Engineer: A phenylalanine sits on a strand at this site on MqsA family antitoxin, a type II toxin-antitoxin protein from Candidatus Accumulibacter. The binder is a nanobody, and both chains are numbered sequentially.

Target: MKCPICRHGETRPGAVTVPLECGGMTIVFREVPALVCENCGEAFHDEAVTASLLKQAEQAAAAGVEIDVRRFAVAA

Starting binder: QVQLQESGGGLVQAGSSLRLACAATGSSFILDFMGWYRQAPGKQRGMVAIIERNGDPDYADSVKGRFTISRDNAKNTVYLQMNSLKPEDTATYYCHAIRRSYLGGSPLYIHYWGQGTQVTVSS

Modelled complex:
Amino acid sequence: MKCPICRHGETRPGAVTVPLECGGMTIVFREVPALVCENCGEAFHDEAVTASLLKQAEQAAAAGVEIDVRRFAVAA
Amino acid sequence: QVQLQESGGGLVQAGSSLRLACAATGSSFILDFMGWYRQAPGKQRGMVAIIERNGDPDYADSVKGRFTISRDNAKNTVYLQMNSLKPEDTATYYCHAIRRSYLGGSPLYIHYWGQGTQVTVSS
Repeated sequence: MKCPICRHGETRPGAVTVPLECGGMTIVFREVPALVCENCGEAFHDEAVTASLLKQAEQAAAAGVEIDVRRFAVAA
Repeated sequence: QVQLQESGGGLVQAGSSLRLACAATGSSFILDFMGWYRQAPGKQRGMVAIIERNGDPDYADSVKGRFTISRDNAKNTVYLQMNSLKPEDTATYYCHAIRRSYLGGSPLYIHYWGQGTQVTVSS
């Protein structure tokens, strides 16, 4: 699809790194699925993906995690 | 749980008009971008029109002057007025929306697709 942000590039399936901060905790999710604009690099995520990121981050914060780096995994 | 529901598609004769509507449900926040894409069989999904939160529209060259996009932010609804329809406008029309979110302090774009509504224009 044509990128709605830059109006010049095509978006393609890809993966990006998403760092999140929750109440003093930092968690970095690597290889998060997205449509990525080949021109401007903007990434667009499905809501299910971002909901999973938030849930995992909340669980990590509740478990007392201060810093973590994870490869993103979507439950089938 | 944002869901996009399209309506207004159908079978019409060339030169006719149709008005598509797409309501976003499950969210009280205003979507930053809303728009319409279309896909004919064997082709990739292509942009038709996009409208920003502030009402600024953009159109594909092939529909400029014939199609008008508008939005009602109070209803979280986007409309596509399609005039002077041509057989080449035949496609499945998909509603698309984008929300900018600050998830855990990181700015992210979250996007949504509708299920599509068929528009068929006969000669």

Analyst: That is the target's Phe44, touched by the binder's CDR3 residues Ile98, Tyr109 and His111. All structures and outcomes here are computed, with nothing measured in a lab.

Engineer: Does the binder lose or gain affinity with His96Phe and Ile110His?

Analyst: It is predicted to lose a great deal. In the baseline, His96 rests on target Met1, and Ile110 on target Glu47 and Thr50. The variant has no reliable pose, so its contacts cannot explain the drop.

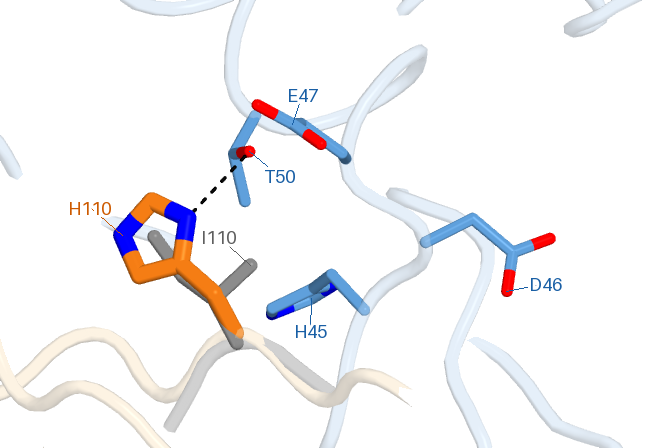
Ile110His near target Glu47 and Thr50, with the old side chain gray, the new one orange and target residues blue. Dashes in these pictures mark polar contacts in a single prediction; some don't hold up in repeat predictions, and the text doesn't count them.

Engineer: Do Gly104Val, Gly105Leu and His111Arg improve binding?

Analyst: No, predicted binding declines sharply, again without a trustworthy pose. Baseline Gly104 makes a backbone hydrogen bond with target Glu21, which Gly105 only grazes. His111 fits against target Leu35, Phe44 and His45 and hydrogen-bonds to Asp46, a niche that may not suit a long, charged arginine.

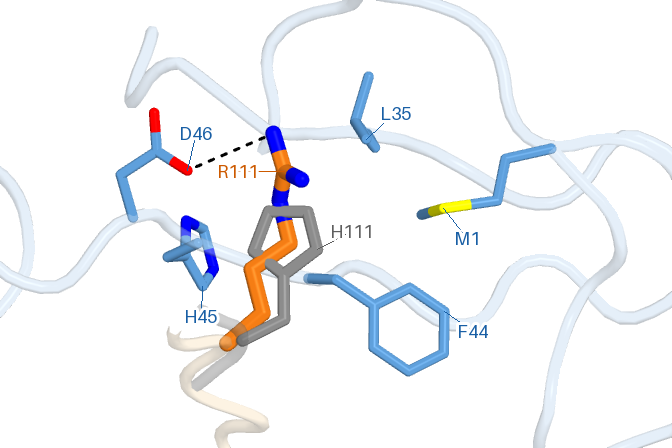
His111Arg beside target Leu35, Phe44, His45 and Asp46.

Engineer: How would you categorise Leu108Tyr, Tyr109Pro and Tyr112Ser?

Analyst: Strongly affinity-reducing in the prediction, with no dependable pose. Leu108 normally touches target Val18, and Tyr112 touches Glu47. Tyr109 pairs its backbone with target His45, and proline, lacking an amide hydrogen, could disrupt that pairing.

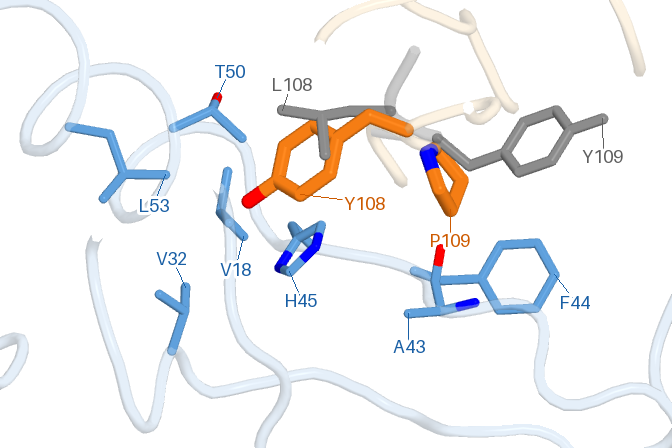
Tyr109Pro and Leu108Tyr, laid onto the earlier design's pose, near target Val18, Phe44 and His45.

Engineer: Could Asp58Leu and Gly104Leu boost binding?

Analyst: Yes, a boost is predicted, and this becomes the baseline. Leu104 gives up glycine's backbone bond but reaches target Leu20, Cys22 and Leu54, plausibly burying a hydrophobic patch. In CDR2, Leu58 still lies against target Arg7, while binder Asp56 picks up the lost salt bridge.

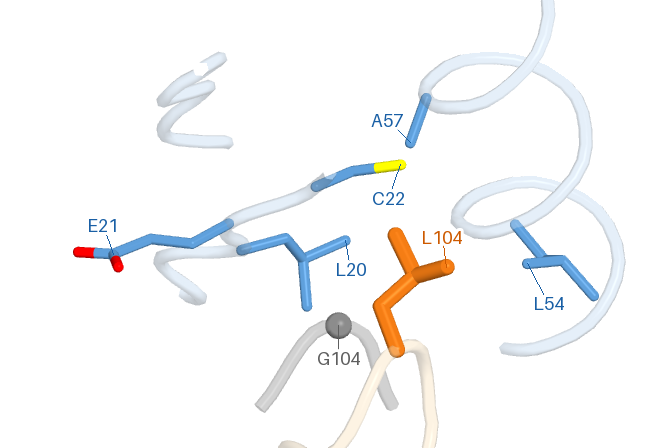
Gly104Leu among target Leu20, Cys22 and Leu54.

Engineer: True or false: Phe33Ile with Ile110Leu binds about as well as the baseline.

Analyst: False; it is predicted to bind worse. In CDR1, Phe33 spans target Pro4 and Ile5, whereas the smaller isoleucine reaches only Pro4, which may be the cost. Leu110 keeps the contacts with target Glu47 and Thr50.

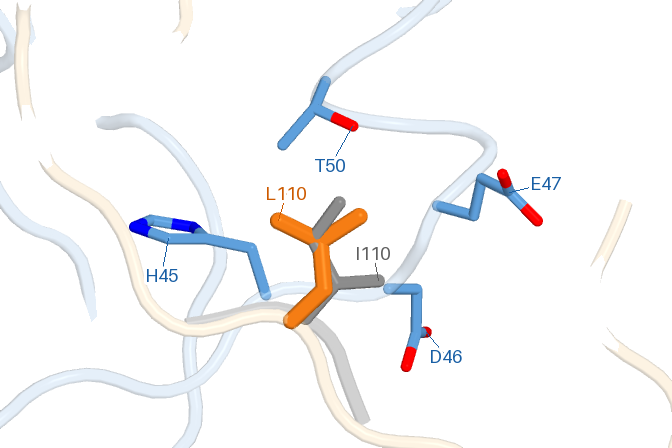
Ile110Leu beside target Glu47 and Thr50.

Engineer: Is affinity lost or gained with Ile50Lys and Tyr109Met?

Analyst: Lost, by the prediction. Lys50 adds a hydrogen bond to the target's Pro4 backbone but brings positive charge beside Arg7, and binder Asp56 loses its salt bridge there. Met109 retains tyrosine's partners, target Ile5, Glu42 and Phe44, though without a flat ring.

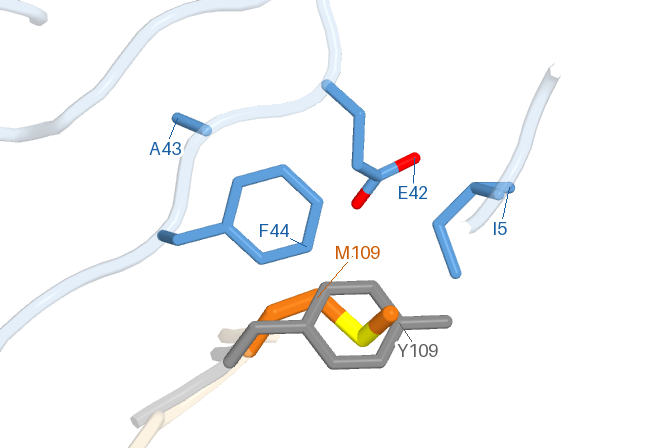
Tyr109Met near target Ile5, Glu42 and Phe44.

Engineer: Does binding improve with Ile110Val and Tyr112Phe?

Analyst: Yes, predicted binding improves, and both replacements enter the baseline. Both residues stay against target Glu47, while Val110 lets go of Thr50 and binder Trp113 leaves target Met1. The contacts do not account for the gain.

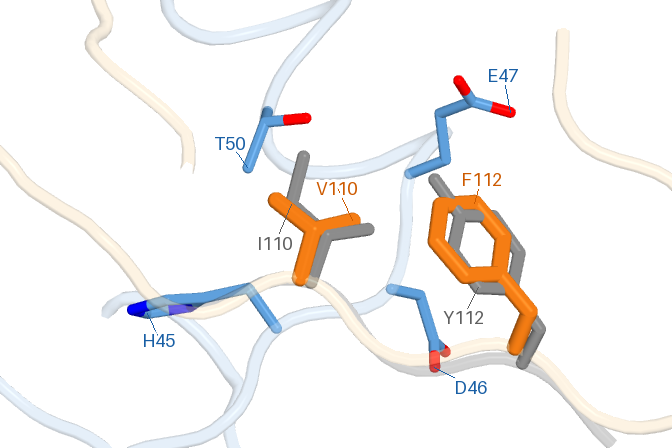
Ile110Val and Tyr112Phe near target Glu47 and Thr50.

Engineer: Which category fits His96Leu with His111Phe?

Analyst: Affinity-reducing, as modelled. Leu96 still meets target Met1. Phe111 preserves histidine's packing and backbone pairing but cannot hydrogen-bond to target Asp46, suggesting that this niche favors a ring with a polar edge.

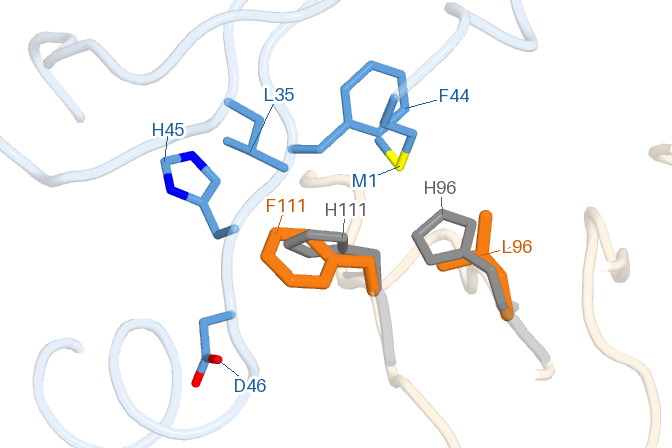
His111Phe and His96Leu near target Met1, Phe44 and Asp46.

Engineer: Might Tyr109Met and Phe112Arg strengthen binding?

Analyst: No, they are expected to weaken it. Arg112 trades packing on target Glu47 for a salt bridge, and binder Arg99 forms one too, but Met109 loses target Ile5. Exposed ion pairs may not repay the loss of two aromatic rings.

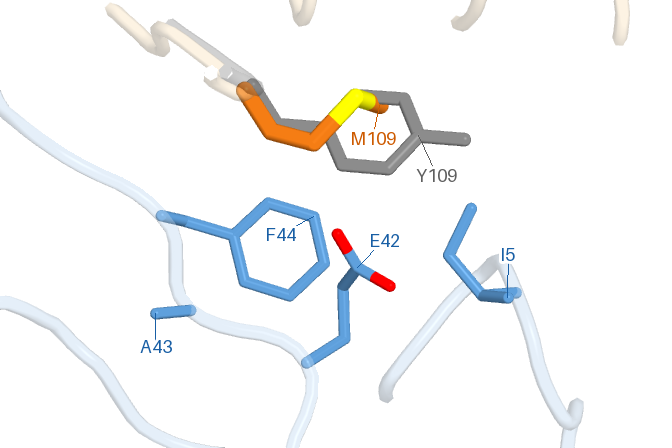
Tyr109Met beside target Ile5, Glu42 and Phe44.

Engineer: My claim is that Phe33Tyr with Ile50Gln matches the baseline.

Analyst: False; the variant models worse. Tyr33 still covers target Pro4 and Ile5, and Gln50 still touches Pro4. With the partners unchanged, added polarity against a nonpolar surface is a possible cause.

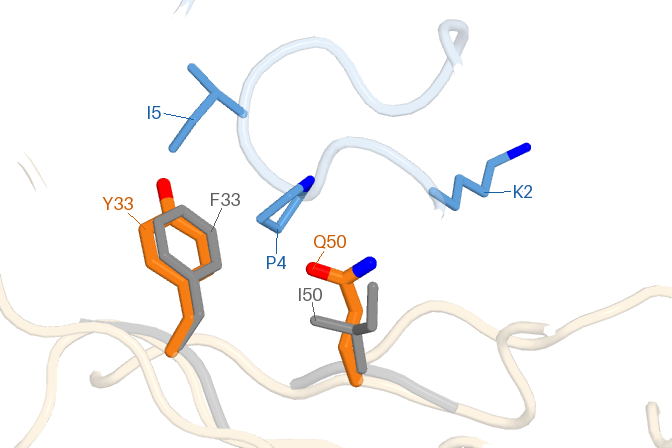
Phe33Tyr and Ile50Gln near target Pro4 and Ile5.

Engineer: Do Ser101Asp, Leu103Ile and Pro107Ile lose or gain affinity?

Analyst: They gain predicted affinity, and all three carry forward. Residue 103 shifts from target Leu20, Leu53 and Leu54 to Thr50 and Leu54, while 101 and 107 have no lasting contact before or after. CDR3 may settle differently, since Leu104 and Ser106 now hydrogen-bond to the backbone of target Glu21 and Pro19, and Arg99 bridges to Glu47.

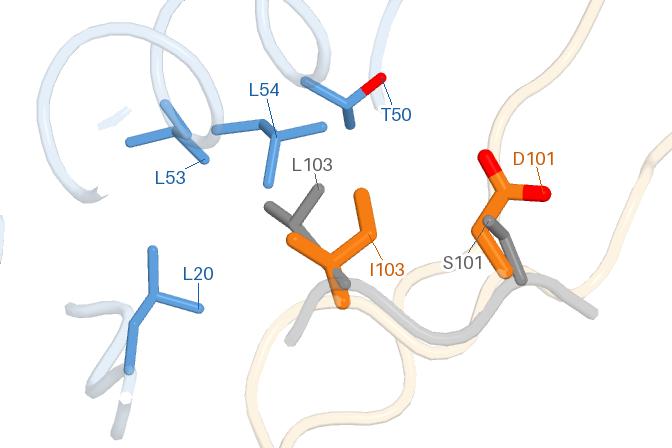
Leu103Ile and Ser101Asp, with target Leu20, Thr50, Leu53 and Leu54.

Engineer: Is binding improved by Leu104Met and Leu108Tyr?

Analyst: No, it falls steeply in the prediction. Met104 stretches to target Ala57 and Glu58 but loses Leu54 and the Glu21 backbone bond. Tyr108 leaves target His45 and Thr50 for Leu20 and bonds to Pro19 in place of binder Ser106, so its bulk may displace the loop.

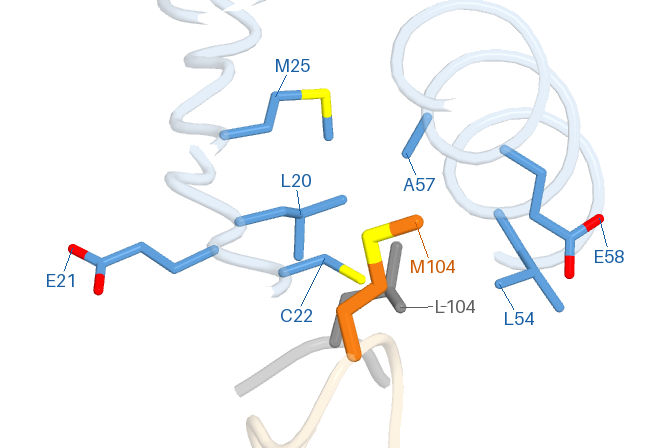
Leu104Met among target Leu20, Glu21, Cys22, Leu54 and Ala57.

Engineer: Categorise Leu58Tyr with Phe112Tyr.

Analyst: Predicted to be affinity-reducing. The tyrosines keep their predecessors' partners, target Arg7 and Glu47 respectively, but binder Asp56 loses its salt bridge. The larger ring at 58 may disturb the arrangement around Arg7.

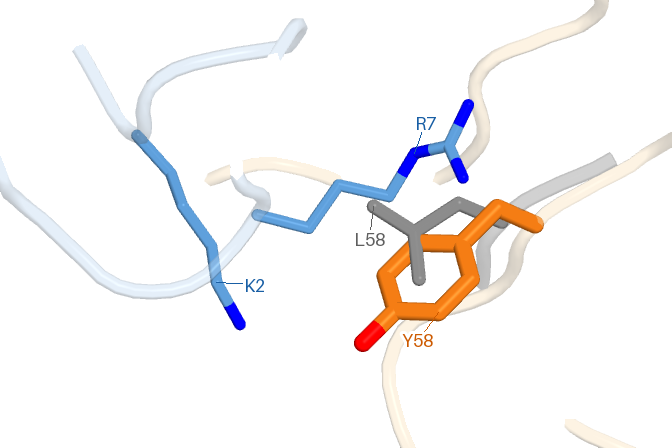
Leu58Tyr near target Lys2 and Arg7.

Engineer: Could Phe33Met and Leu108Gln give a boost?

Analyst: No, a large loss is predicted, and the pose is uncertain. The variant removes the ring over target Pro4 and Ile5 and puts a polar amide where leucine meets target Val18, His45 and Thr50. Either could matter.

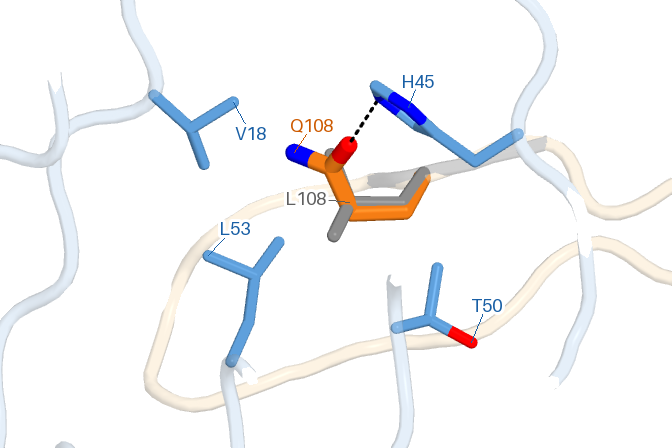
Leu108Gln near target Val18, His45 and Thr50.

Engineer: True or false: Arg99Met, Leu104Gln and Leu108Val leave binding about equal.

Analyst: False; modelled binding is far worse. Met99 forfeits the salt bridge to target Glu47, Gln104 loses Leu20 and the Glu21 backbone bond, and the shorter Val108 only brushes leucine's partners. These losses probably add up.

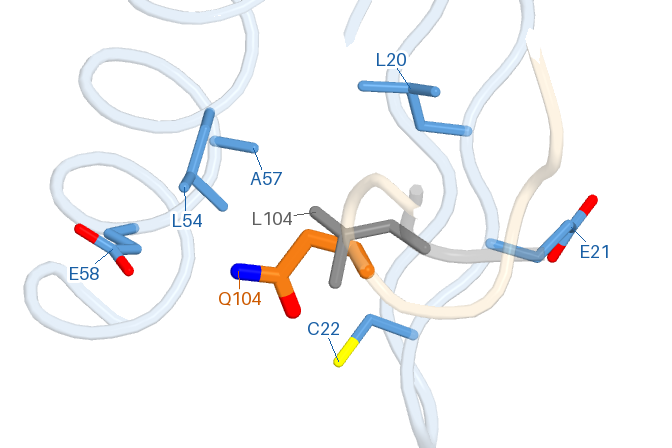
Leu104Gln beside target Leu20, Glu21, Cys22 and Leu54.

Engineer: Is it a loss or a gain for Asp56Thr with Leu104Met?

Analyst: Neither, as predicted, so the baseline stands. Thr56 loses its bonds to target Arg7, though binder Pro57 supplies a backbone hydrogen bond. Met104 keeps all of leucine's contacts and adds target Ala57 and Glu58. This hints that Tyr108 drove the earlier drop with Met104, although effects could be cancelling here.

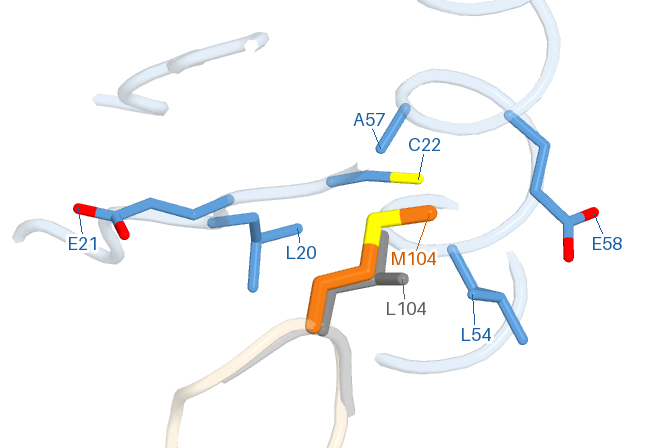
Leu104Met near target Leu20, Cys22, Leu54, Ala57 and Glu58.

Engineer: Do Phe33Ile, Ile103Ser and Phe112Glu improve on the baseline?

Analyst: No, computed binding declines greatly. Ile33 again misses target Ile5, little Ser103 gives up most of the packing on the target helix, and Glu112 puts negative charge beside target Glu47, probably repelling it.

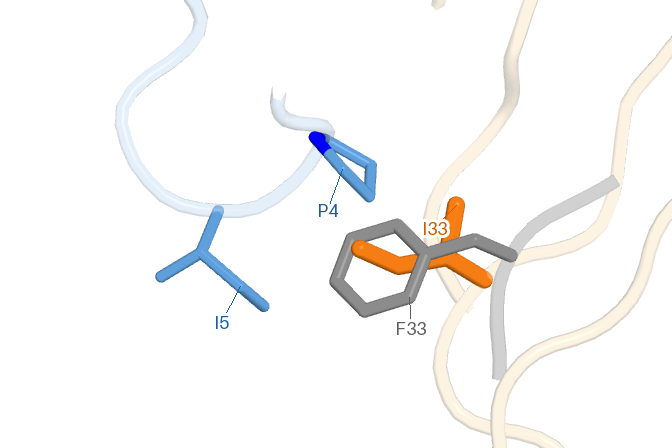
Phe33Ile beside target Pro4 and Ile5.

Engineer: Which design comes out best overall?

Analyst: The one carrying Asp58Leu, Ser101Asp, Leu103Ile, Gly104Leu, Pro107Ile, Ile110Val and Tyr112Phe. It is predicted to bind far better than the start, with a confidently modelled interface.

Final binder: QVQLQESGGGLVQAGSSLRLACAATGSSFILDFMGWYRQAPGKQRGMVAIIERNGDPLYADSVKGRFTISRDNAKNTVYLQMNSLKPEDTATYYCHAIRRDYILGSILYVHFWGQGTQVTVSS

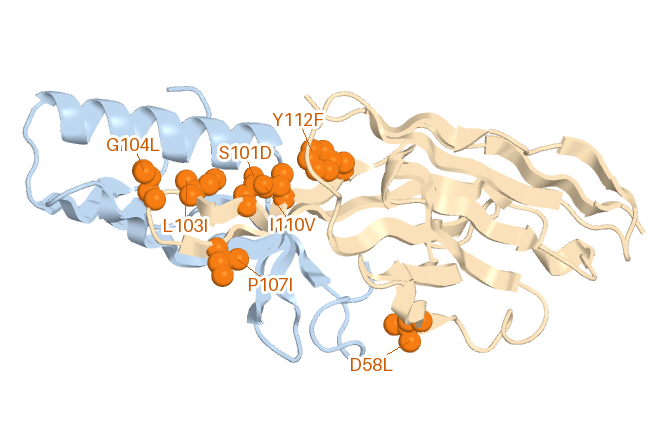
The whole final complex, with the target pale blue, the binder pale orange and side chains that differ from the start as orange spheres.

Engineer: What does this target want from a binder?

Analyst: Replacements came in groups, so individual preferences are inferences. The predictions favor a hydrophobic CDR3, with Ile103 on the target helix, leucine or perhaps methionine at 104 against target Leu20, Cys22 and Leu54, and Leu108 on Val18. They favor Tyr109 and His111 flanking target Phe44 and pairing backbones with His45, with His111 also bonding to Asp46. Around target Glu47, they favor Val110, Phe112 and the charge of Arg99.

Elsewhere, they favor Phe33 and Ile50 over the target's Pro4 loop, His96 on Met1, and Leu58 with acidic Glu52 and Asp56 around Arg7, though Asp56 may be replaceable. They disfavor polar groups on the nonpolar patches, a larger or smaller residue at 108, proline in the paired backbone, loss of the rings at 33 and 109, and like charges beside target Arg7 or Glu47.